User: What is the target?

Reply: It is a histidine phosphatase family protein from Candidatus Marsarchaeota group 2, possibly just one domain of it.

Target sequence: MLVYCVRHAETEANVSNFFPTHDTKLTPRGYSQAEFLAGNLTGIGIEAIYSSPTVRTMETASIIASKLGINVTVEHRLREVELGELAGRSYVEIRSSDPFWYREYFTDEQKYGVEKFSDLMQRVVKFVEELASAGRRRVVLVTHLEPIRALVAAALGTHGEWIRRIRINNASITLLGYSAGSLRLYCVNWLPLKEYFEGQGL

User: The binder is a nanobody, numbered sequentially along its chain. Where does it sit?

Starting sequence: QVQLQESGGGLVQAGGSLRLSCAASGSISSNSIMTWYRQAPGKQREWVATMNPSGRLYYASSVEGRFTLSRDNAKNTVYLQMNSLKPEDTAVYYCNLFADEEQYWGQGTQVTVSS

The predicted pose of the binder on its target:
């Protein structure tokens, strides 16, 4: 089975450096990104589109659906890592007061009530296994930064703080294969080269 | 909870017109996504048209130029105006609302286009 993982297109939260909420919308540039991305998913035999239950992922998925002519199915296991008390807060403020805030993903620390990265991996891998068991061949998953990192980590057979060094841009494609209980990486963070550095300070 | 009710389906001759309505119980958020799907007998459900929160409209290539989405906020209702109907448009039409992290489905309304 081939799994085309799409990170939702650019949002206002991405531009303003806030942790998103479920209501966070695409920017005008985000709509253009999603339209271009959708054009690259045509003619390759995609049979199903699954989306996280957020406005930003459903908007991105709807634009893909407009090019592919197939329906979007909501899948709650594709939601972003649960952020607990971080949700809707300024990323700049959190990083200044607690530069290791993300450590809670990988430890028993309970400062913010964030979801553990291993629990995130379990729920996204379980969904991929169910799709394979249902006989799916080529699917699109419209999801977020951390679920895509989780699938990359699962394919590498390990995880840790190092996974945060993997860049997954808005509107990028990460391609995985699933066969015989194993994930394989084909491509990580695909988009046109000019798009990697636009609208961000790297 | 939101409940959706489709109406305006029926039997029409080829080249005719119908207007489908999708009425929602309660307020439709400005952040909602409204989508029409259709399903012909023995076929997969197919996407027809979407209204995004920004007011952007997307249509399937098979219906573009013939079908028009609109909204009446005072009535909490979305419309699908279907013109120049073809026998291939025969299906059950479903309204879908995405709001507040949930999808809501209507019961469907039958559209039958005779030659």
């Amino acid at each position: 089975m081939l799994v085309y993982c799409v990170r939702h297109a650019e949002t206002e939260a991405n531009v303003s450096n806030f942790f998103p909420t479920h209501d966070t919308k695409l920017t005008p540039r985000g709509y253009s990104q999603a339209e271009f991305l959708a054009g690259n998913l045509t003619g390759i035999g995609i049979e199903a589109i699954y989306s996280s239950p957020t406005v930003r992922t459903m908007e991105t998925a709807s634009i893909i659906a407009s090019k592919l002519g197939i329906n979007v199915t909501v899948e709650h296991r594709l939601r972003e890592v649960e952020l607990g008390e971080l949700a809707g807060r300024s990323y700049v403020e959190i990083r200044s007061s607690d530069p290791f805030w993300y450590r809670e993903y990988f430890t028993d620390e309970q400062k913010y009530g964030v979801e553990k990265f291993s629990d995130l991996m379990q729920r996204v891998v379980k969904f991929v296994e169910e799709l394979a068991s249902a006989g799916r061949r080529r699917v699109v998953l419209v999801t977020h930064l951390e679920p895509i990192r989780a699938l990359v980590a699962a394919a590498l057979g390990t995880h840790g703080e190092w996974i945060r060094r993997i860049r997954i841009n808005n509107a990028s494609i990460t391609l995985l294969g699933y066969s015989a209980g194993s994930l394989r990486l084909y491509c990580v963070n695909w988009l046109p080269l000019k798009e990697y550095f636009e609208g961000q300070g790297l | 909870q939101v409940q959706l009710q489709e109406s305006g389906g029926g039997l029409v001759q080829a080249g005719g017109s119908l207007r489908l309505s999708c009425a929602a119980s309660g307020s439709i958020s400005s952040n909602s996504i409204m989508t029409w799907y259709r399903q012909a007998p023995g076929k997969q459900r197919e996407w027809v048209a979407t209204m995004n929160p920004s007011g952007r409209l997307y249509y399937a290539s098979s219906v573009e130029g013939r079908f028009t989405l609109s909204r009446d906020n005072a009535k909490n209702t979305v419309y699908l105006q279907m013109n120049s109907l073809k026998p291939e448009d025969t299906a059950v039409y479903y309204c879908n609302l995405f709001a507040d992290e949930e999808q809501y489905w209507g019961q469907g309304t039958q559209v039958t286009v005779s030659s």

Reply: It lies across target helices bearing Tyr31, Glu35 and Met58 to Ser66, and over neighbouring loops, using its three CDR loops and framework residues Tyr37 and Trp47. Every structure and outcome here is computed, not measured in a lab.

User: The binder's Ser54, in CDR2, hydrogen-bonds to target Tyr31, while its Phe98, in CDR3, rests against target Pro53, Thr54, Met58 and Val74. Is predicted binding impaired by S54H+F98I?

Reply: Yes, impaired. His54 keeps the Tyr31 bond and reaches Lys25, but Ile98 loses Val74, and binder Tyr58 loses its bond to Glu35. Isoleucine may underfill the patch, though neither substitution is isolated.

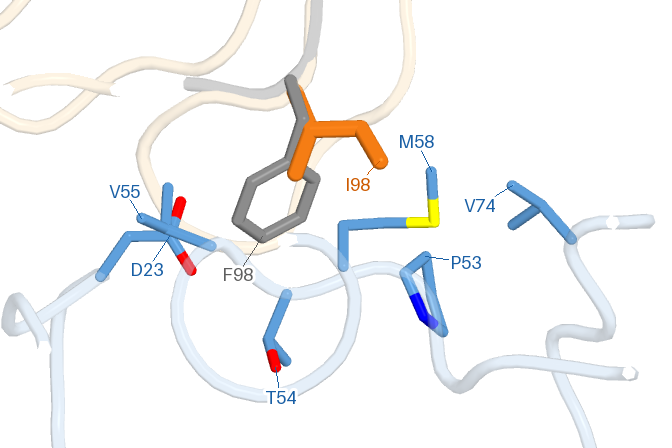
F98I by target Pro53, Met58 and Val74, with the old binder laid onto the new pose, the old side chain gray, the new orange and target residues blue. Each close-up shows one of several predicted models, with close polar atoms joined by dashes; the text follows the consensus of the predictions, so the two can differ.

User: The binder's Asn31, in CDR1, hydrogen-bonds to target Lys25. Predicted gain, loss or no change from N31S?

Reply: Essentially no change. Ser31 gives up Lys25 and touches target Asp23, so that bond seems dispensable here. The starting design remains the running best.

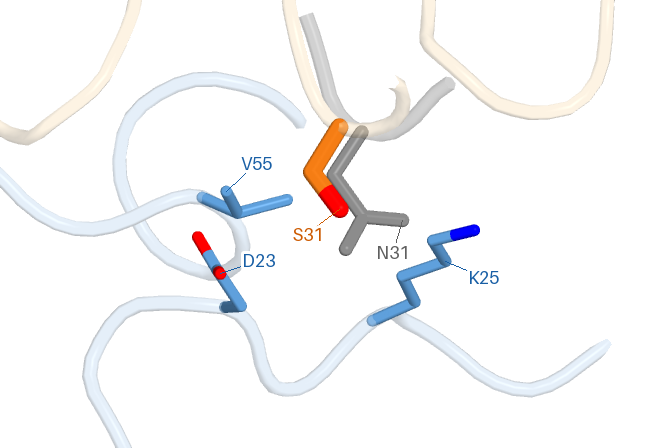
N31S with target Asp23, Lys25 and Val55.

User: In CDR2, Pro53 touches target Glu59, and Tyr58 bonds to Glu35 while lying against Ile63 and Ser66. Is the P53L+Y58W variant a poorer predicted binder than the running best?

Reply: Yes, poorer. Leu53 meets Lys25 instead, and Trp58 adds Tyr31 but drops the Glu35 bond. Binder Ser54 also loses Tyr31. Added bulk or the loss of proline's rigidity could be unsettling the loop.

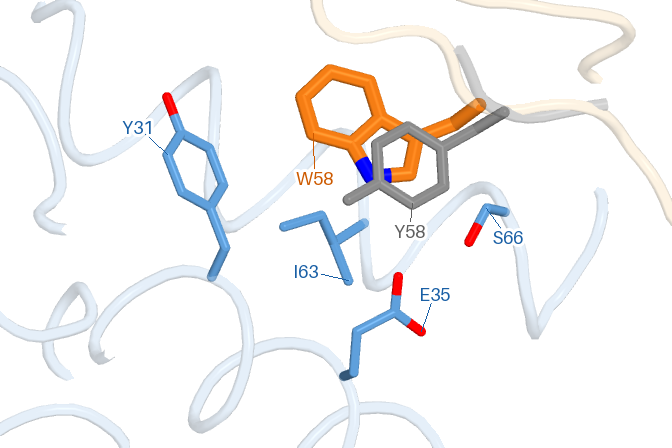
Y58W with target Tyr31, Glu35, Ile63 and Ser66.

User: The binder's Asn52, in CDR2, grazes target Tyr31 and Glu59, and its Glu101, in CDR3, leans on His22. What does N52A+E101G do to modelled binding?

Reply: It impairs it. Ala52 only brushes Glu59, and Gly101 leaves His22, just skimming target Pro53. Trimming these side chains probably removes useful surface, and glycine may loosen CDR3.

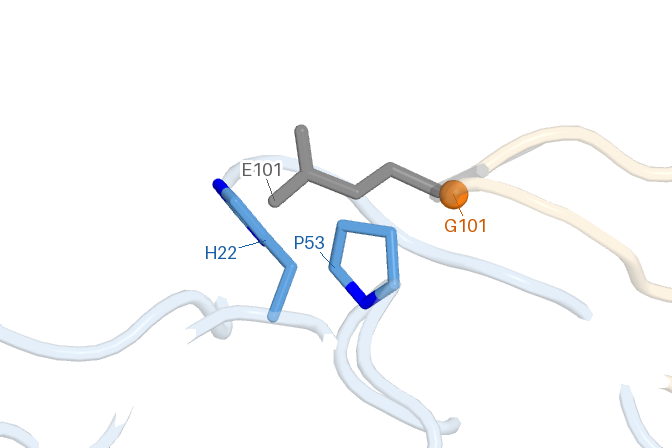
E101G with target His22 and Pro53.

User: Arg56, in CDR2, touches target Tyr31 and forms a salt bridge with Glu35, which binder Tyr58 also bonds to. Rank R56Y+Y58Q against the running best: which is predicted to bind more strongly?

Reply: Neither; they look equivalent. Both new residues hydrogen-bond to Glu35, and Tyr56 takes over the Ile63 contact. Neutral donors can apparently stand in for the salt bridge, but the pair is not kept.

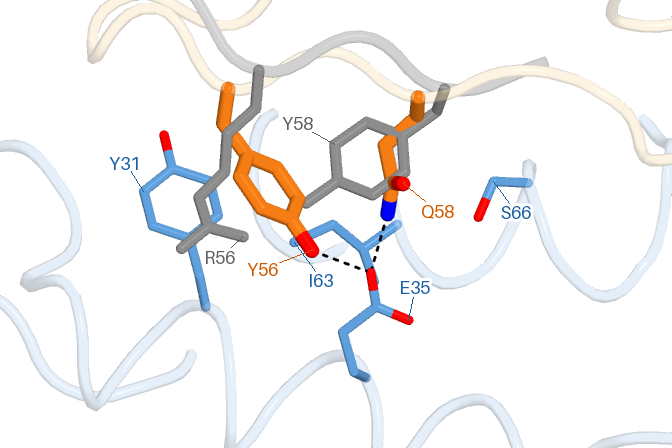
R56Y+Y58Q with target Tyr31, Glu35, Ile63 and Ser66.

User: Binder Ser54 bonds to target Tyr31, and Glu102, in CDR3, only grazes His76. Is computed binding impaired by S54K+E102F?

Reply: Yes, severely. No reliable pose emerges, so there are no contacts to explain the drop or separate the substitutions.

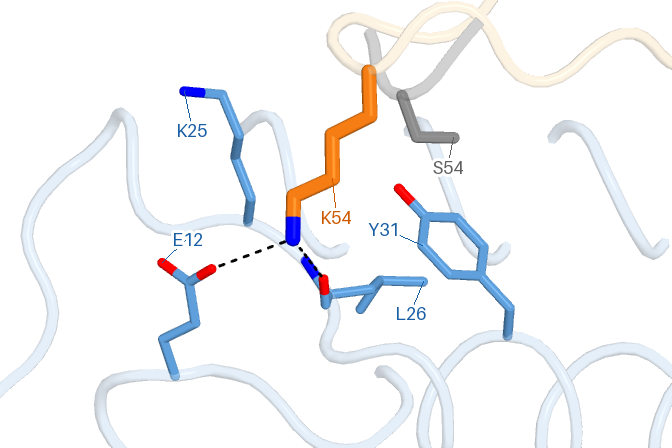
S54K with target Glu12, Lys25, Leu26 and Tyr31.

User: The binder's Phe98 covers the largely nonpolar patch around target Met58 and Val74. Predicted gain, loss or no change from F98Y?

Reply: A large loss, and the binder cannot be placed with confidence. Only a hydroxyl is added, which suggests the patch lacks either room or a bonding partner for it.

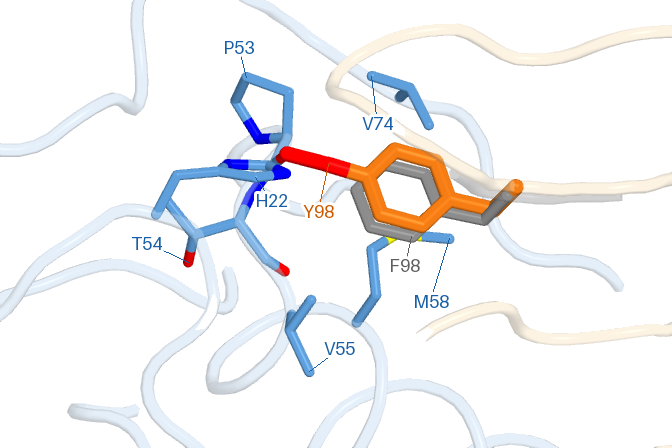
F98Y with target His22, Pro53, Thr54, Val55, Met58 and Val74.

User: What about S54M alone, replacing the binder's hydroxyl that bonds to target Tyr31? Is this variant expected to bind more poorly than the running best?

Reply: Yes, more poorly. Met54 still touches Tyr31, but without the hydrogen bond. A nonpolar chain seems to offer too little in exchange on this polar surface.

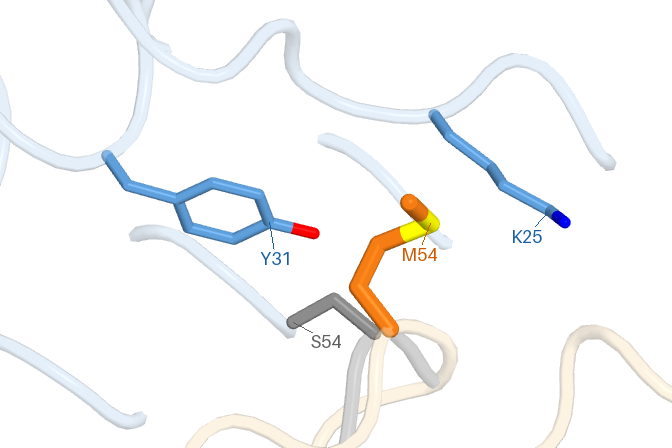
S54M with target Lys25 and Tyr31.

User: Binder Asn31 bonds to target Lys25, and Asn52 sits loosely by Tyr31 and Glu59. Explain what N31D+N52S does to predicted binding.

Reply: It weakens it. Asp31 forms a salt bridge with Lys25 but lies near the like-charged Asp23. Ser52 bonds to Glu59, while binder Arg56 and Tyr58 lose their bonds to Glu35. Those costs may outweigh the new bonds.

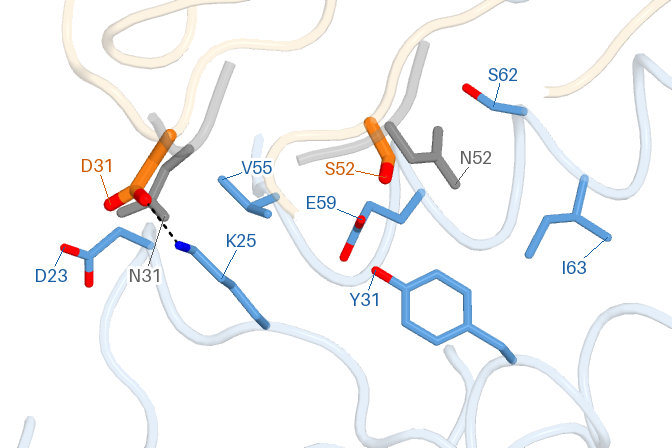
N31D+N52S with target Asp23, Lys25, Tyr31 and Glu59.

User: Binder Tyr58 bonds to target Glu35 and lies along Ile63 and Ser66. Which binds more strongly in the predictions, Y58L or the running best?

Reply: The variant appears stronger and becomes the running best. Leu58 gives up Glu35 and nestles against Ser62, Ile63 and Ser66. Binder Asn52 gains a bond to Ser62, and Gln103 to the Val72 backbone. Those also appear with R56Y+Y58Q, which makes no headway, so the likelier advantage is leucine's compact, nonpolar fit on the helix.

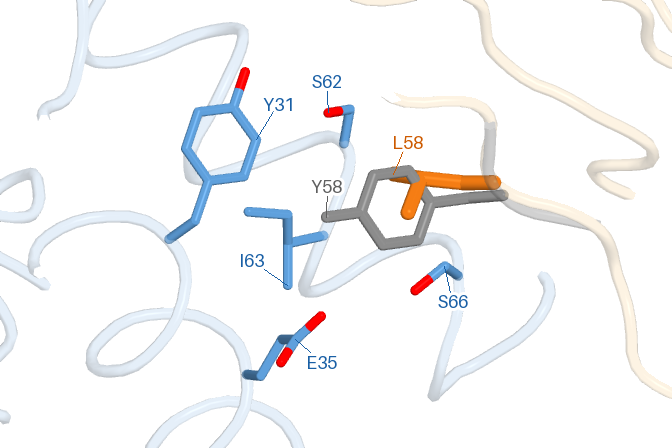
Y58L with target Glu35, Ser62, Ile63 and Ser66.

User: The binder's Met34, in CDR1, has no lasting target contact, and its Glu101 leans on His22. Is predicted binding impaired by M34T+E101Q?

Reply: Not at all; it's enhanced, and both substitutions join Y58L in the running best. Gln101 adds a hydrogen bond to His22, perhaps because an amide can donate as well as accept. Thr34 stays off the interface, though it could contribute indirectly.

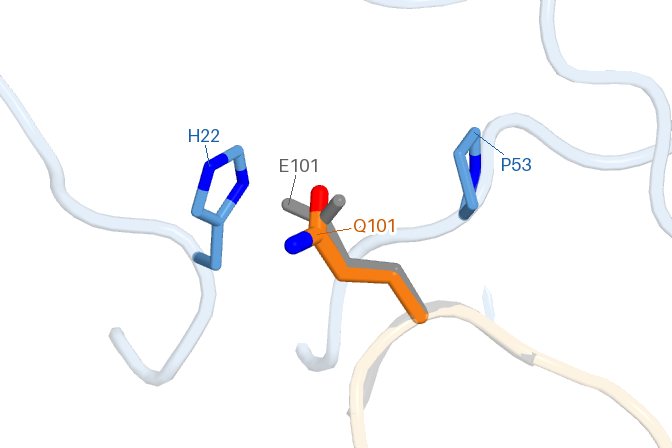
E101Q with target His22 and Pro53.

User: Binder Asn31 now touches target Asp23 and bonds to Lys25, while Asn52 bonds to Tyr31 and Ser62. Computed gain, loss or no change from N31D+N52S in this setting?

Reply: A loss. Asp31 again pairs with Lys25 while crowding Asp23, Ser52 cannot keep asparagine's bonds, and binder Gln101 loses its bond to His22. Repulsion from Asp23 is a plausible common cause, but the substitutions never appear apart.

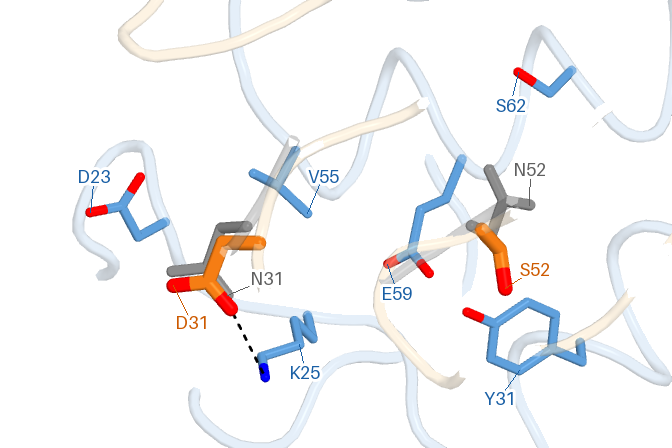
N31D+N52S with target Asp23, Lys25, Tyr31 and Ser62.

User: Binder Arg56 rests on target Tyr31, and Gln103, in CDR3, bonds to the backbone of Val72 and Val74. Is the R56T+Q103L variant a poorer predicted binder than the running best?

Reply: Yes, far poorer, and it adopts a different pose. Thr56 makes no stable contact, and Leu103 ends up against Met58 and Glu59. Leucine's side chain cannot bond to backbone, so an anchor may be gone, though shortening Arg56 could matter too.

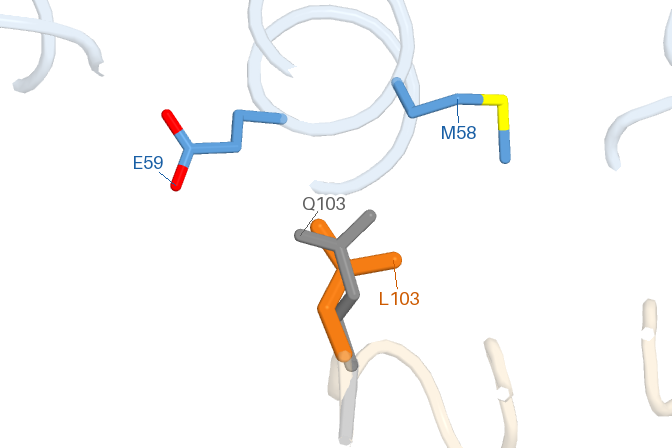
Q103L with target Met58 and Glu59, the old binder laid onto the new pose.

User: Binder Ser54 now only brushes target Lys25, Tyr31 and Glu59, while Leu58 sits on Ser62, Ile63 and Ser66. What does S54D+L58E do to modelled binding?

Reply: It impairs it greatly, leaving no trustworthy pose. Repulsion is a reasonable guess, since the new acids would face a surface carrying Glu12, Glu35 and Glu59.

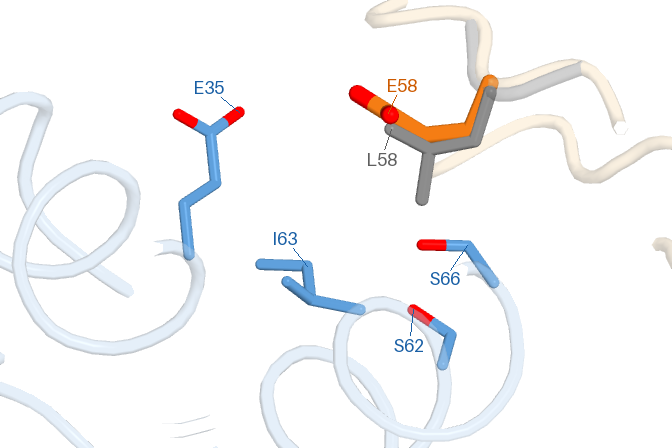
L58E with target Glu35, Ser62, Ile63 and Ser66, the variant laid onto the earlier design's pose.

User: Binder Asn52 bonds to target Tyr31 and Ser62, and Ser54 is scarcely engaged. Rank N52L+S54R against the running best for predicted binding.

Reply: The variant appears stronger and is the new running best. Leu52 trades those bonds for contact with Glu59. Arg54 forms a salt bridge with Glu12 and lies against Lys25 despite their like charges, and binder Asn31 gains a bond to Asp23. The bridge may help, but neither substitution is isolated, and the fate of S54K+E102F cautions against crediting positive charge alone.

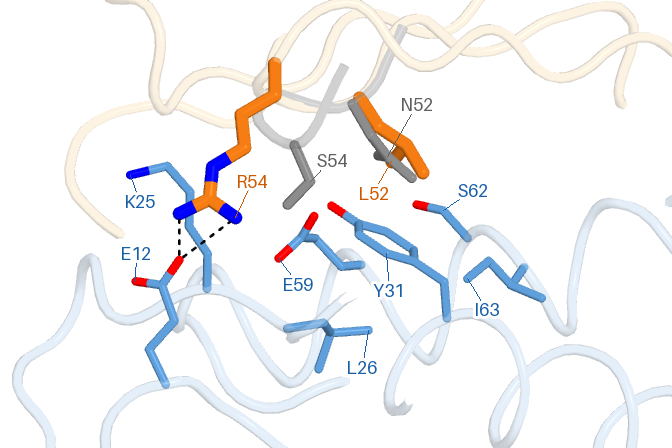
N52L+S54R with target Glu12, Lys25, Tyr31 and Glu59.

User: Binder Gln103 touches target Val74 and bonds to the backbone there and at Val72. Is predicted binding impaired by Q103H?

Reply: Yes, heavily, and no dependable pose is found. Histidine is polar too, but its ring probably cannot match the reach and bonding geometry of glutamine's amide.

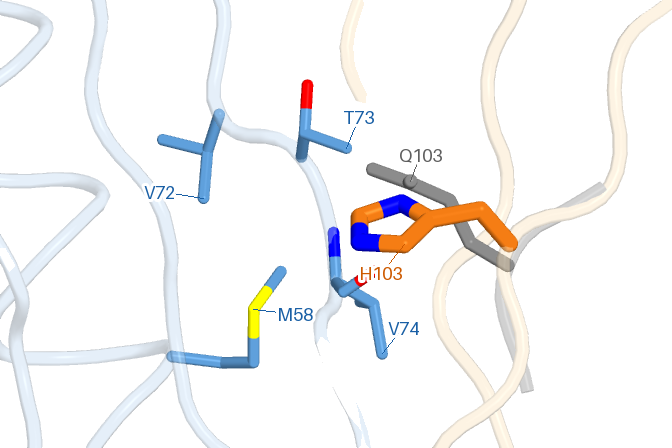
Q103H with target Met58, Val72, Thr73 and Val74, the variant laid onto the earlier design's pose.

User: Binder Asn31 bonds to target Asp23 and Lys25, and Leu52 touches Glu59. Predicted gain, loss or no change from N31S+L52Y?

Reply: A large loss. Ser31 keeps the Lys25 bond but not the one to Asp23. Tyr52 meets Glu59 and Ser62, while binder Leu58 comes away from Ile63 and Ser66. Since N31S alone is neutral in the starting design, suspicion falls on the bulky ring prying CDR2 off the helix.

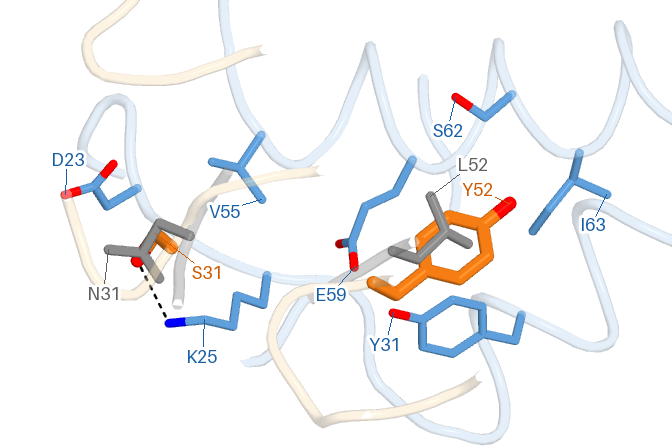
N31S+L52Y with target Asp23, Lys25, Glu59 and Ser62.

User: Binder Phe98 spans target Pro53, Thr54, Val55, Met58 and Val74, and Glu102 now bonds to His76. Is the F98L+E102R variant expected to bind more poorly than the running best?

Reply: Yes, more poorly. Leu98 retains only Pro53 and Met58, and Arg102 has no persistent partner. The binder's Tyr37 and Trp47 also lose contact with Asn71 and Gly69, respectively. Either the thinner coverage or the lost His76 bond could be responsible.

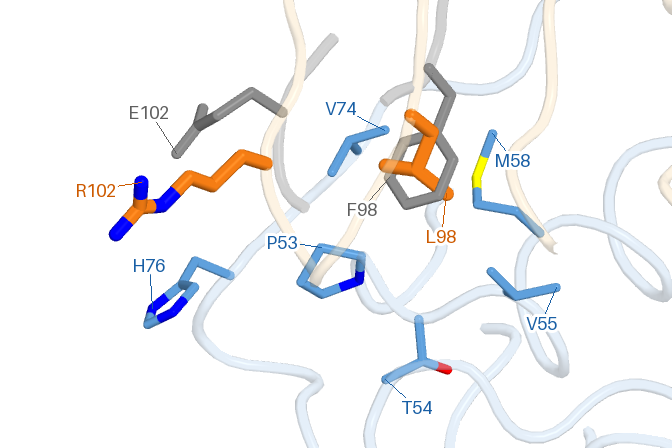
F98L+E102R with target Pro53, Met58, Val74 and His76.

User: Which design is best overall?

Reply: The one carrying M34T+N52L+S54R+Y58L+E101Q. It is predicted to bind far better than the starting design, with a confidently modelled interface.

Final sequence: QVQLQESGGGLVQAGGSLRLSCAASGSISSNSITTWYRQAPGKQREWVATMLPRGRLLYASSVEGRFTLSRDNAKNTVYLQMNSLKPEDTAVYYCNLFADQEQYWGQGTQVTVSS

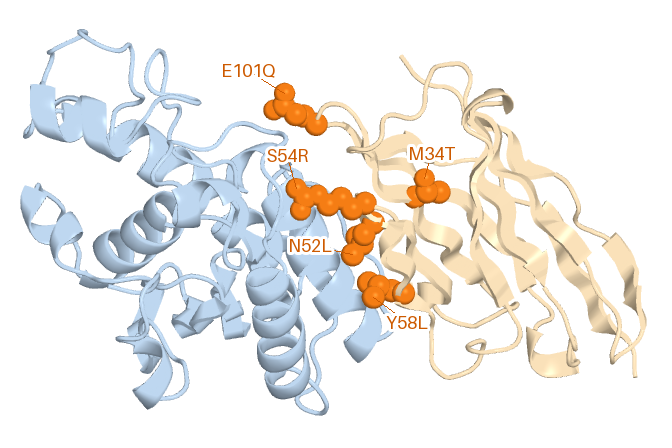
The whole final complex, with the target pale blue, the binder pale orange and side chains that differ from the start as orange spheres.

User: What does this target want from a binder?

Reply: The predictions favor phenylalanine at binder position 98, covering the patch around target Met58 and Val74, and glutamine at 103, bonding to the Val72 and Val74 backbone. Leucine suits position 58, against target Ile63 and Ser66. Binder Ile33, Tyr37 and Trp47 add contacts, though their importance is untested.

Around these, the predictions favor Gln101 by target His22, Glu102 by His76, a neutral polar residue at 31, and a long hydrogen-bond donor at 56 for Glu35. Leu52 against target Glu59 and Arg54 reaching Glu12 are supported only as a pair, as are Thr34 and Gln101.

The clearest substitutions to avoid are tyrosine at 98, histidine at 103 and methionine at 54. Combined substitutions also argue, less directly, against smaller side chains at 98, leucine at 103, bulky rings at 52, and new acids at 31, 54 or 58, near the target's own negative charges.